Designing a minibinder for a Sphingobium integrase DNA-binding domain-containing protein

The starting design is a 90-residue minibinder that lays two helices against its target, an integrase DNA-binding domain-containing protein from Sphingobium. All structures and binding outcomes here are computed predictions, and none comes from an assay.

Target sequence, possibly one domain of the protein: MPLKELEVRYATKRSKDYKLADGQGLYLLVRPTGSRLWRMKYRFDGEEKLLSFGRYPEVTLAQARLRRAEAKLALARGEDPGPKAAAPIVSFEVAAQA

Starting design: SMSAAETQKMIDQNYGILGAVFDKMDKEAEAAAKAAKEEGDEEEGEEILAANDREYDSLQAWFVSQAEEAETNPMVLYDVQARLLSLLNQ

Predicted starting complex, target first:
């Protein structure tokens, strides 16, 4: 049931969205434009929620699985791995000045 | 035998052809389903679309399996190309 690398690489666009599941909530969304987007469906506090991990091939299958593992660890700690509030303003001056 | 670079190039060429095959299949199925629904046969229209989805799944799985086989037997790619071009010309 897990995706093979070649299935991801050659996921062919159609006239409508479709999904290829890797398991444990991770799937590849294939858009009619040909865009291939990593998503993870999960539950938190009784609600179904969705994470976006980015676009294939910039995010590989291995990297998407790593992000799933990170999300599952947060869930095991009782934390929501998704954004909870308005997006913070990220300052490059704080991060990039190292 | 084919190099890894030659193999990948041919898979990419076949992938482009597969995309054209799916475009043709979706257009033909959508037109046939629309025509059936306009004649009042909504069930036939839905079956036409469902049959197209099954054929898509079969061709996609076959393409992936052949790309996988090509890693050790790249000559299969000539058969894949011939099949895809035949489907375009149906």
């Amino acid at each position: 049931m897990p995706l093979k690398e070649l299935e991801v690489r050659y996921a062919t666009k159609r006239s409508k969205d479709y999904k290829l599941a890797d398991g444990q909530g991770l799937y590849l969304l294939v858009r009619p434009t040909g865009s291939r987007l990593w998503r993870m469906k999960y539950r938190f506090d009784g609600e179904e929620k969705l994470l976006s991990f980015g676009r294939y091939p910039e995010v590989t299958l291995a990297q998407a699985r790593l992000r799933r593992a990170e999300a599952k660890l947060a869930l095991a700690r009782g934390e929501d791995p998704g954004p909870k509030a308005a997006a913070p303003i990220v300052s490059f001056e704080v991060a990039a000045q190292a | 035998s084919m190099s890894a670079a030659e193999t990948q190039k041919m898979i990419d060429q076949n992938y482009g052809i597969l995309g054209a095959v799916f475009d043709k299949m979706d257009k033909e199925a959508e037109a046939a389903a629309k025509a059936a629904k306009e004649e009042g046969d909504e069930e036939e229209g839905e079956e036409i679309l469902a049959a197209n989805d099954r054929e898509y799944d079969s061709l996609q799985a076959w393409f992936v399996s052949q790309a996988e086989e090509a890693e050790t037997n790249p000559m299969v790619l000539y058969d894949v190309q011939a099949r895809l071009l035949s489907l375009l010309n149906q």

On binder helix 1, Q8, I11 and Y15 meet target Y10, which lies in a helix, while Y15, F22, D26 and E30 follow the target loop from A11 to S15. On binder helix 2, D53 and Y56 face target R14, Y56 and Q60 reach target T12, and Q60, F63 and A67 contact target Y10. Binder V64 and E68 cover target K4, L6 and E7.

Each step changes the binder and is compared with the reference, the best design so far, beginning with this one.

Step 1. Q to V at position 8, together with D to T at position 12, ranks lower. In the reference, binder Q8 hydrogen-bonds to target Y10 and D12 grazes it. Valine cannot make that bond, but the variant has no reliably modelled placement, and neither change can be blamed alone.

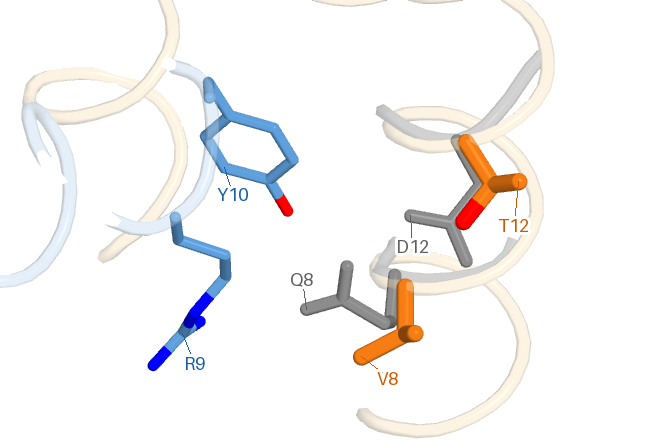
Q to V at position 8 and D to T at position 12 are laid onto the earlier pose, with old side chains gray, new ones orange, and target R9 and Y10 blue. Throughout, dashed lines are the polar contacts of just the one model drawn; the description keeps to bonds found in a majority of the models.

Step 2. Q to N at position 60 is predicted to diminish binding. Binder Q60 hydrogen-bonds to target T12 and the backbone of target Y10. Asparagine offers the same amide on a shorter arm and may fall short, although the variant's pose is too uncertain to show this.

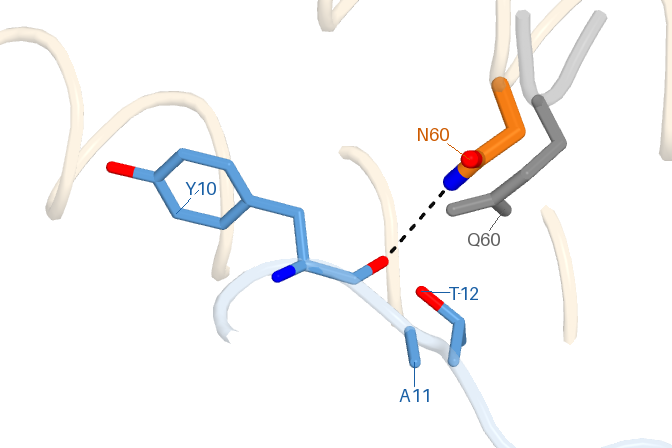
Q to N at position 60, beside target Y10, A11 and T12.

Step 3. With Q to I at position 8 and A to M at position 67, the design is predicted to bind worse. Isoleucine cannot keep the hydrogen bond to target Y10, and methionine may crowd the space where alanine rests against that residue. The complex is not modelled dependably, and either change could be responsible.

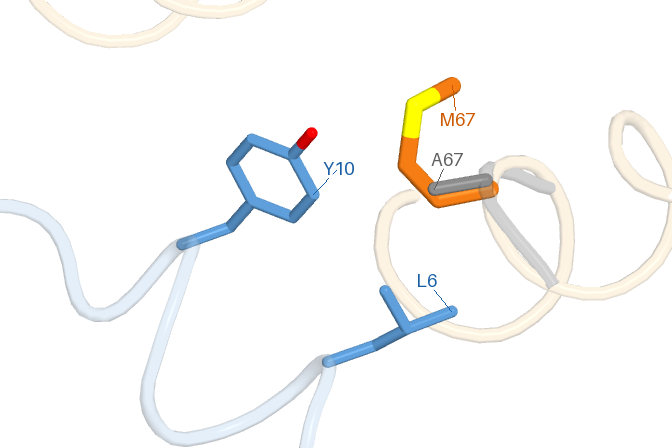
A to M at position 67, overlaid on the earlier pose near target L6 and Y10.

Step 4. For E to Y at position 68, the predicted effect is negative. Binder E68 forms a salt bridge with target K4 and leans against target L6. A bulky, neutral ring gives up that charge pairing, a plausible cost, though its own contacts are uncertain.

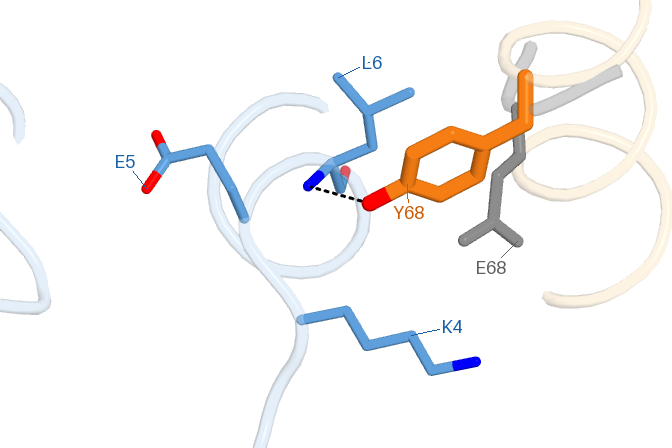
E to Y at position 68, with target K4, E5 and L6.

Step 5. Q to V at position 8, now alone, ranks about the same. The hydrogen bond to target Y10 gives way to a faint contact with target R9. Binder D26 loses its bond to the target S15 backbone, but binder D12 gains a salt bridge to target R9 and a hydrogen bond to target Y10. Such compensation could explain why also replacing D12 fares worse in step 1. The starting design remains the reference.

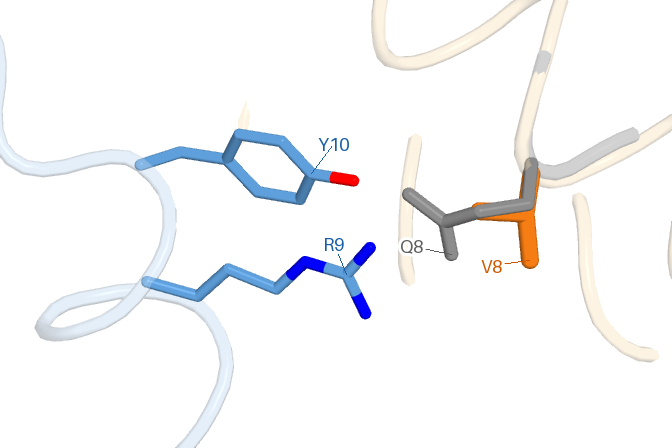
Q to V at position 8, near target R9 and Y10.

Step 6. G to Q at position 19, combined with Y to I at position 56, is predicted to boost binding. On helix 1, glutamine only brushes target T12, as glycine does. On helix 2, isoleucine stays against target R14 but lacks tyrosine's hydrogen bond to the target T12 backbone. Binder D12 gains a hydrogen bond to target Y10. These contacts neither clearly explain the gain nor single out one change, and both are carried forward.

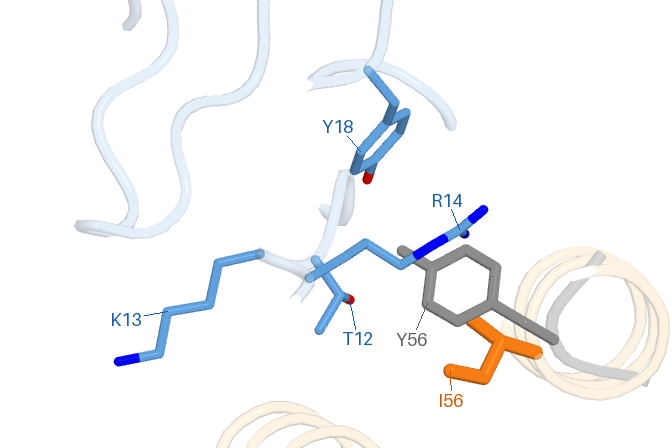
Y to I at position 56, among target T12, K13, R14 and Y18.

Step 7. F to D at position 63 ranks far lower. Binder F63 sets its ring against target Y10. Aspartate removes that broad nonpolar surface and probably puts a charge where little water can reach it, though the variant cannot be placed with confidence.

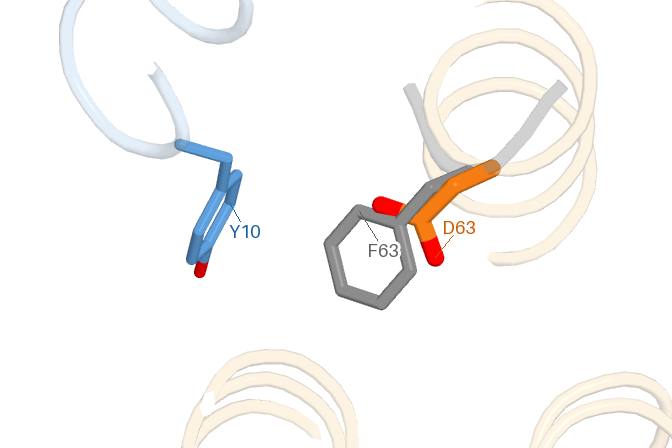
F to D at position 63, superimposed on the earlier pose beside target Y10.

Step 8. A to V at position 67 has a positive predicted effect. In the current reference, this helix 2 alanine only skims target L6, whereas valine nestles against target L6 and Y10. The modest extra bulk seems to fill a nonpolar gap, outweighing the loss of the bond from binder D12 to target Y10. V67 joins the reference.

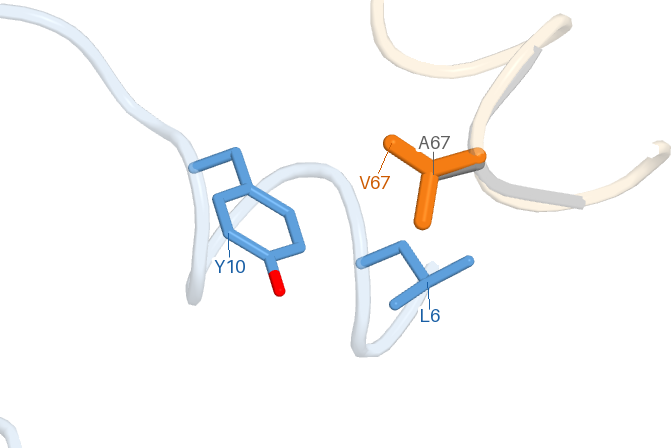
A to V at position 67, with target L6 and Y10.

Step 9. Pairing Q to H at position 19 with D to Y at position 57 is predicted to diminish binding greatly. In the reference, binder Q19 now lies against target T12, and binder D57, on helix 2, forms a salt bridge with target R14. Losing the acid may matter, but the changes are not separated and no trustworthy pose emerges.

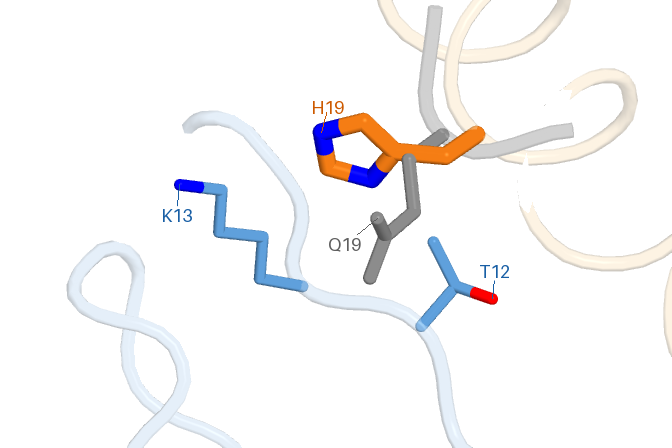
Q to H at position 19, near target T12 and K13.

Step 10. The variant with D to Q at position 26 and Q to G at position 60 is predicted to bind much worse. Binder D26 rests on target S15 and hydrogen-bonds to its backbone. Glycine cannot replace the bonds from binder Q60 to target Y10 and T12, and tends to loosen helices. With the placement unresolved, each change's share is unknown.

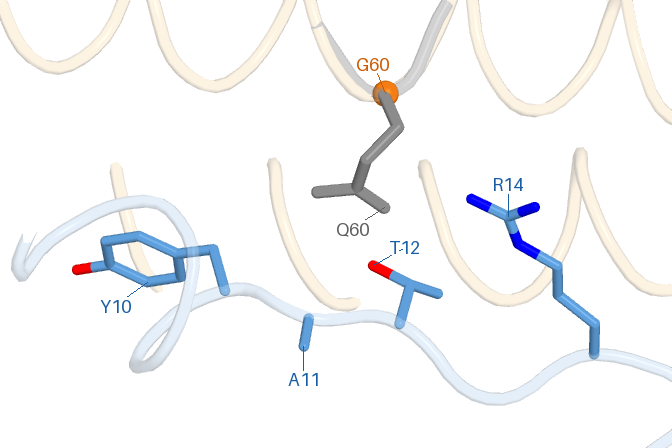
Q to G at position 60, overlaid on the earlier pose with target Y10, A11, T12 and R14.

Step 11. For Y to A at position 15, the predicted effect is strongly negative. Binder Y15 lies across target Y10 and T12 and hydrogen-bonds to the target A11 backbone. A methyl group presumably leaves this stretch uncovered, although the new arrangement is uncertain.

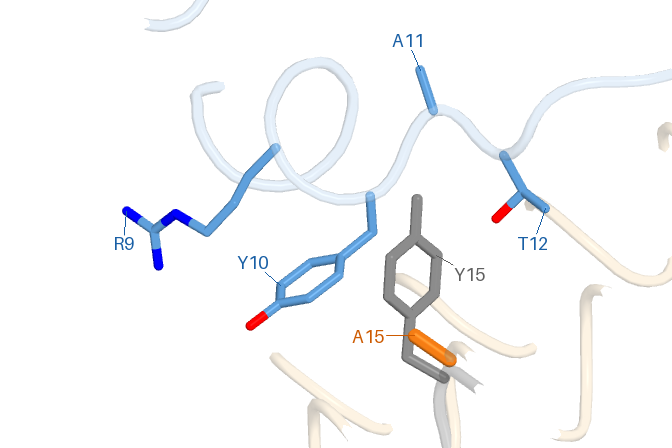
Y to A at position 15, facing target R9 through T12.

Step 12. Y to H at position 15 ranks higher. Histidine keeps a ring against target Y10 and hydrogen-bonds to that residue's backbone and to target T12, replacing the bond to target A11. A compact polar ring appears to suit this site, supplying contacts that alanine cannot. The change is kept, even though binder D26 lets go of target S15 and binder E68 loses its salt bridge to target K4.

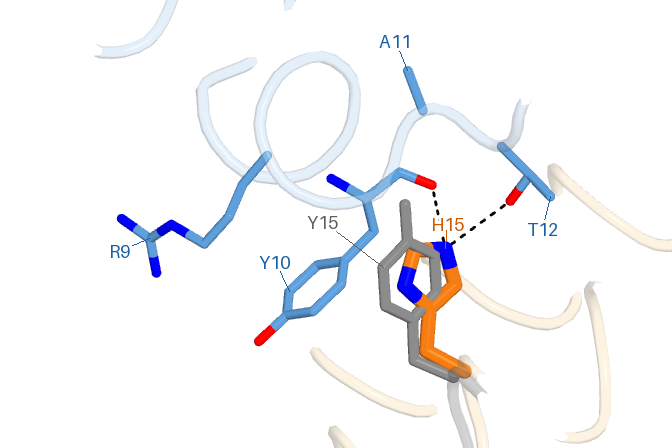
Y to H at position 15, facing target R9 through T12.

Step 13. With Q to M at position 19, the design is predicted to bind worse. By now binder Q19 sits against target T12 and K13 and hydrogen-bonds to the K13 backbone. Methionine makes only glancing contact with target T12, suggesting that the polar amide is what engages this loop.

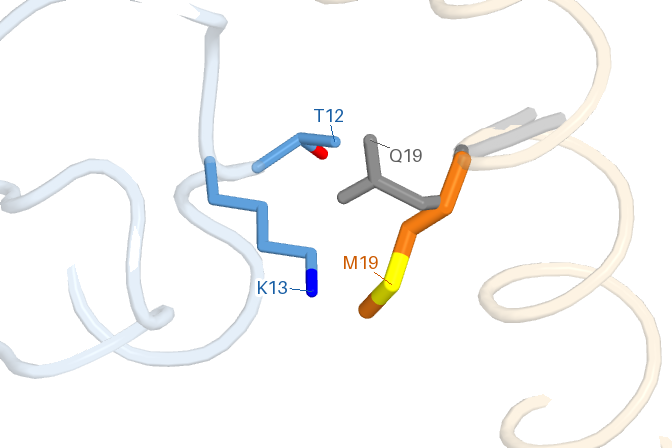
Q to M at position 19, beside target T12 and K13.

Step 14. I to Q at position 56 is predicted to boost binding. Both side chains rest against target R14, so the differences appear on helix 1: binder L18 meets target T12, binder F22 reaches target R14, and binder D26 regains its bond to the target S15 backbone. Flexible, polar glutamine may let the loop settle more snugly. This variant becomes the reference.

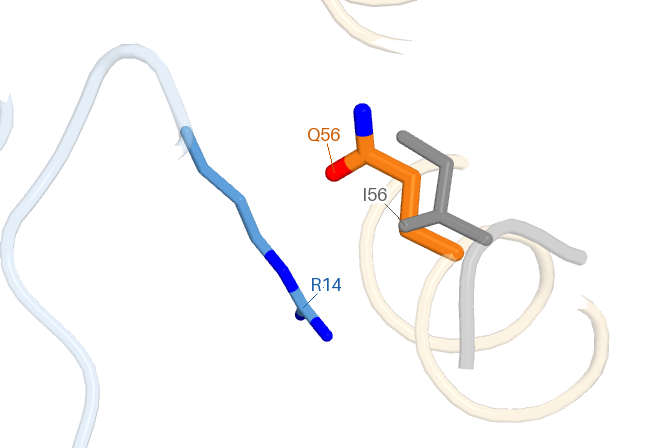
I to Q at position 56, next to target R14.

Step 15. D to R at position 57 ranks much lower. The salt bridge with target R14 is replaced by a positive charge close to that arginine, making repulsion the likely cause. Binder D53 picks up a salt bridge to target R14 without rescuing the design, and binder L18 parts from target T12.

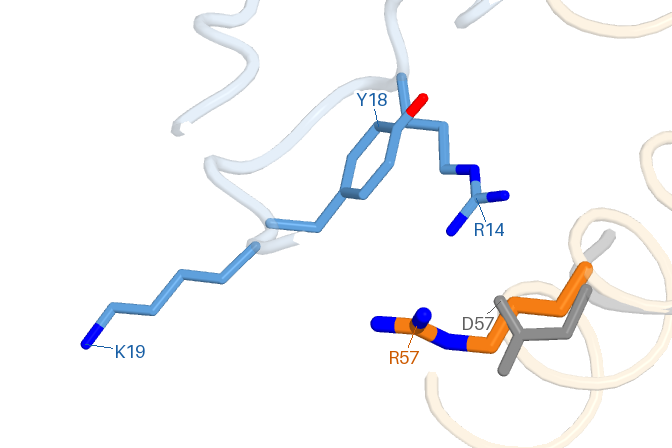
D to R at position 57, with target R14, Y18 and K19.

Step 16. F to I at position 63 is predicted to diminish binding sharply. Phenylalanine presses against target Y10, while isoleucine finds no lasting contact. Binder H15 and Q19 lose their bonds to the target backbone, and new ones from binder D26 to target S15 and binder Q60 to target R14 do not compensate. Together with step 7, this suggests that the ring's size and shape matter beyond its nonpolar character.

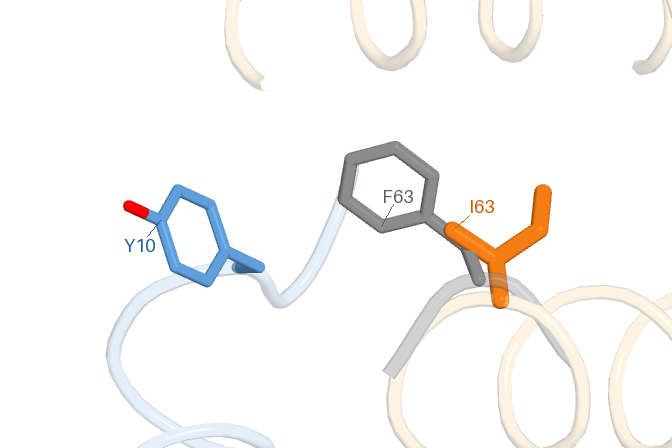
F to I at position 63, beside target Y10.

Step 17. D to A at position 53 leaves the ranking essentially unchanged. Either side chain scarcely reaches target R14, although binder L18 slips away from target T12 in the variant. With binder D57 already pairing with the arginine, this acid seems dispensable. The reference keeps D53.

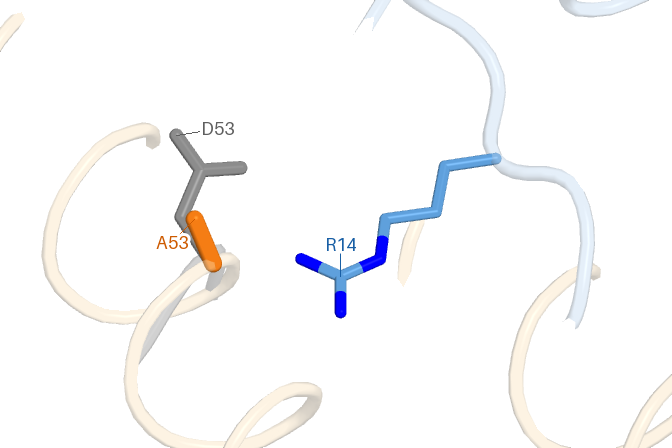
D to A at position 53, near target R14.

Step 18. Q to A at position 60 has a negative predicted effect. The hydrogen bonds to target T12 and the target Y10 backbone disappear, leaving a marginal contact with target R14, and binder L18 loses touch with target T12. As in step 2, the site appears to need a polar group with glutamine's reach, so Q60 stays.

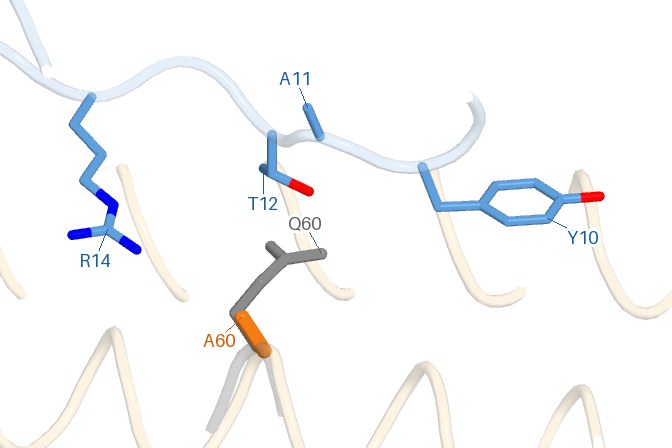
Q to A at position 60, with target Y10, A11, T12 and R14.

The best design is the one from step 14, which ranks far higher than the start and has a confidently predicted interface. It carries Y to H at position 15, G to Q at position 19, Y to Q at position 56 and A to V at position 67.

Final design: SMSAAETQKMIDQNHGILQAVFDKMDKEAEAAAKAAKEEGDEEEGEEILAANDREQDSLQAWFVSQVEEAETNPMVLYDVQARLLSLLNQ

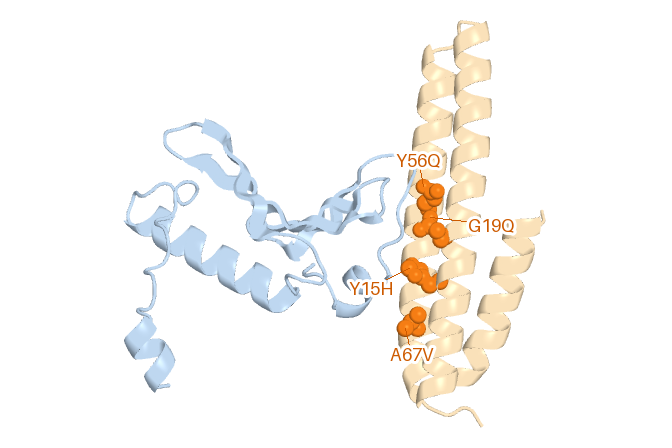
The whole final complex, with the target pale blue, the binder pale orange and side chains that differ from the start as orange spheres.

Against the target's helix, the predictions favor a close-fitting nonpolar surface: an aromatic ring at binder position 63 for target Y10, and a small branched side chain at position 67 for target L6. Binder I11 and V64 complete this surface, though neither is varied. An acid at binder position 68 suits target K4, while position 8 tolerates valine when D12 is present.

Along the target's loop, the predictions favor polar side chains that can reach the backbone. Binder H15 and Q60 bond to the target Y10 backbone and to T12, and binder Q19 bonds to the target K13 backbone. Target R14 is best served, among the variants tried, by glutamine at binder position 56 and an acid at 57. Binder L18 and F22 cover target T12, and binder D26 and E30 hold target S15. The predictions disfavor removing the ring at binder position 15 or 63, shortening Q60, replacing the amide at 19 with a nonpolar chain, and placing a positive charge at 57.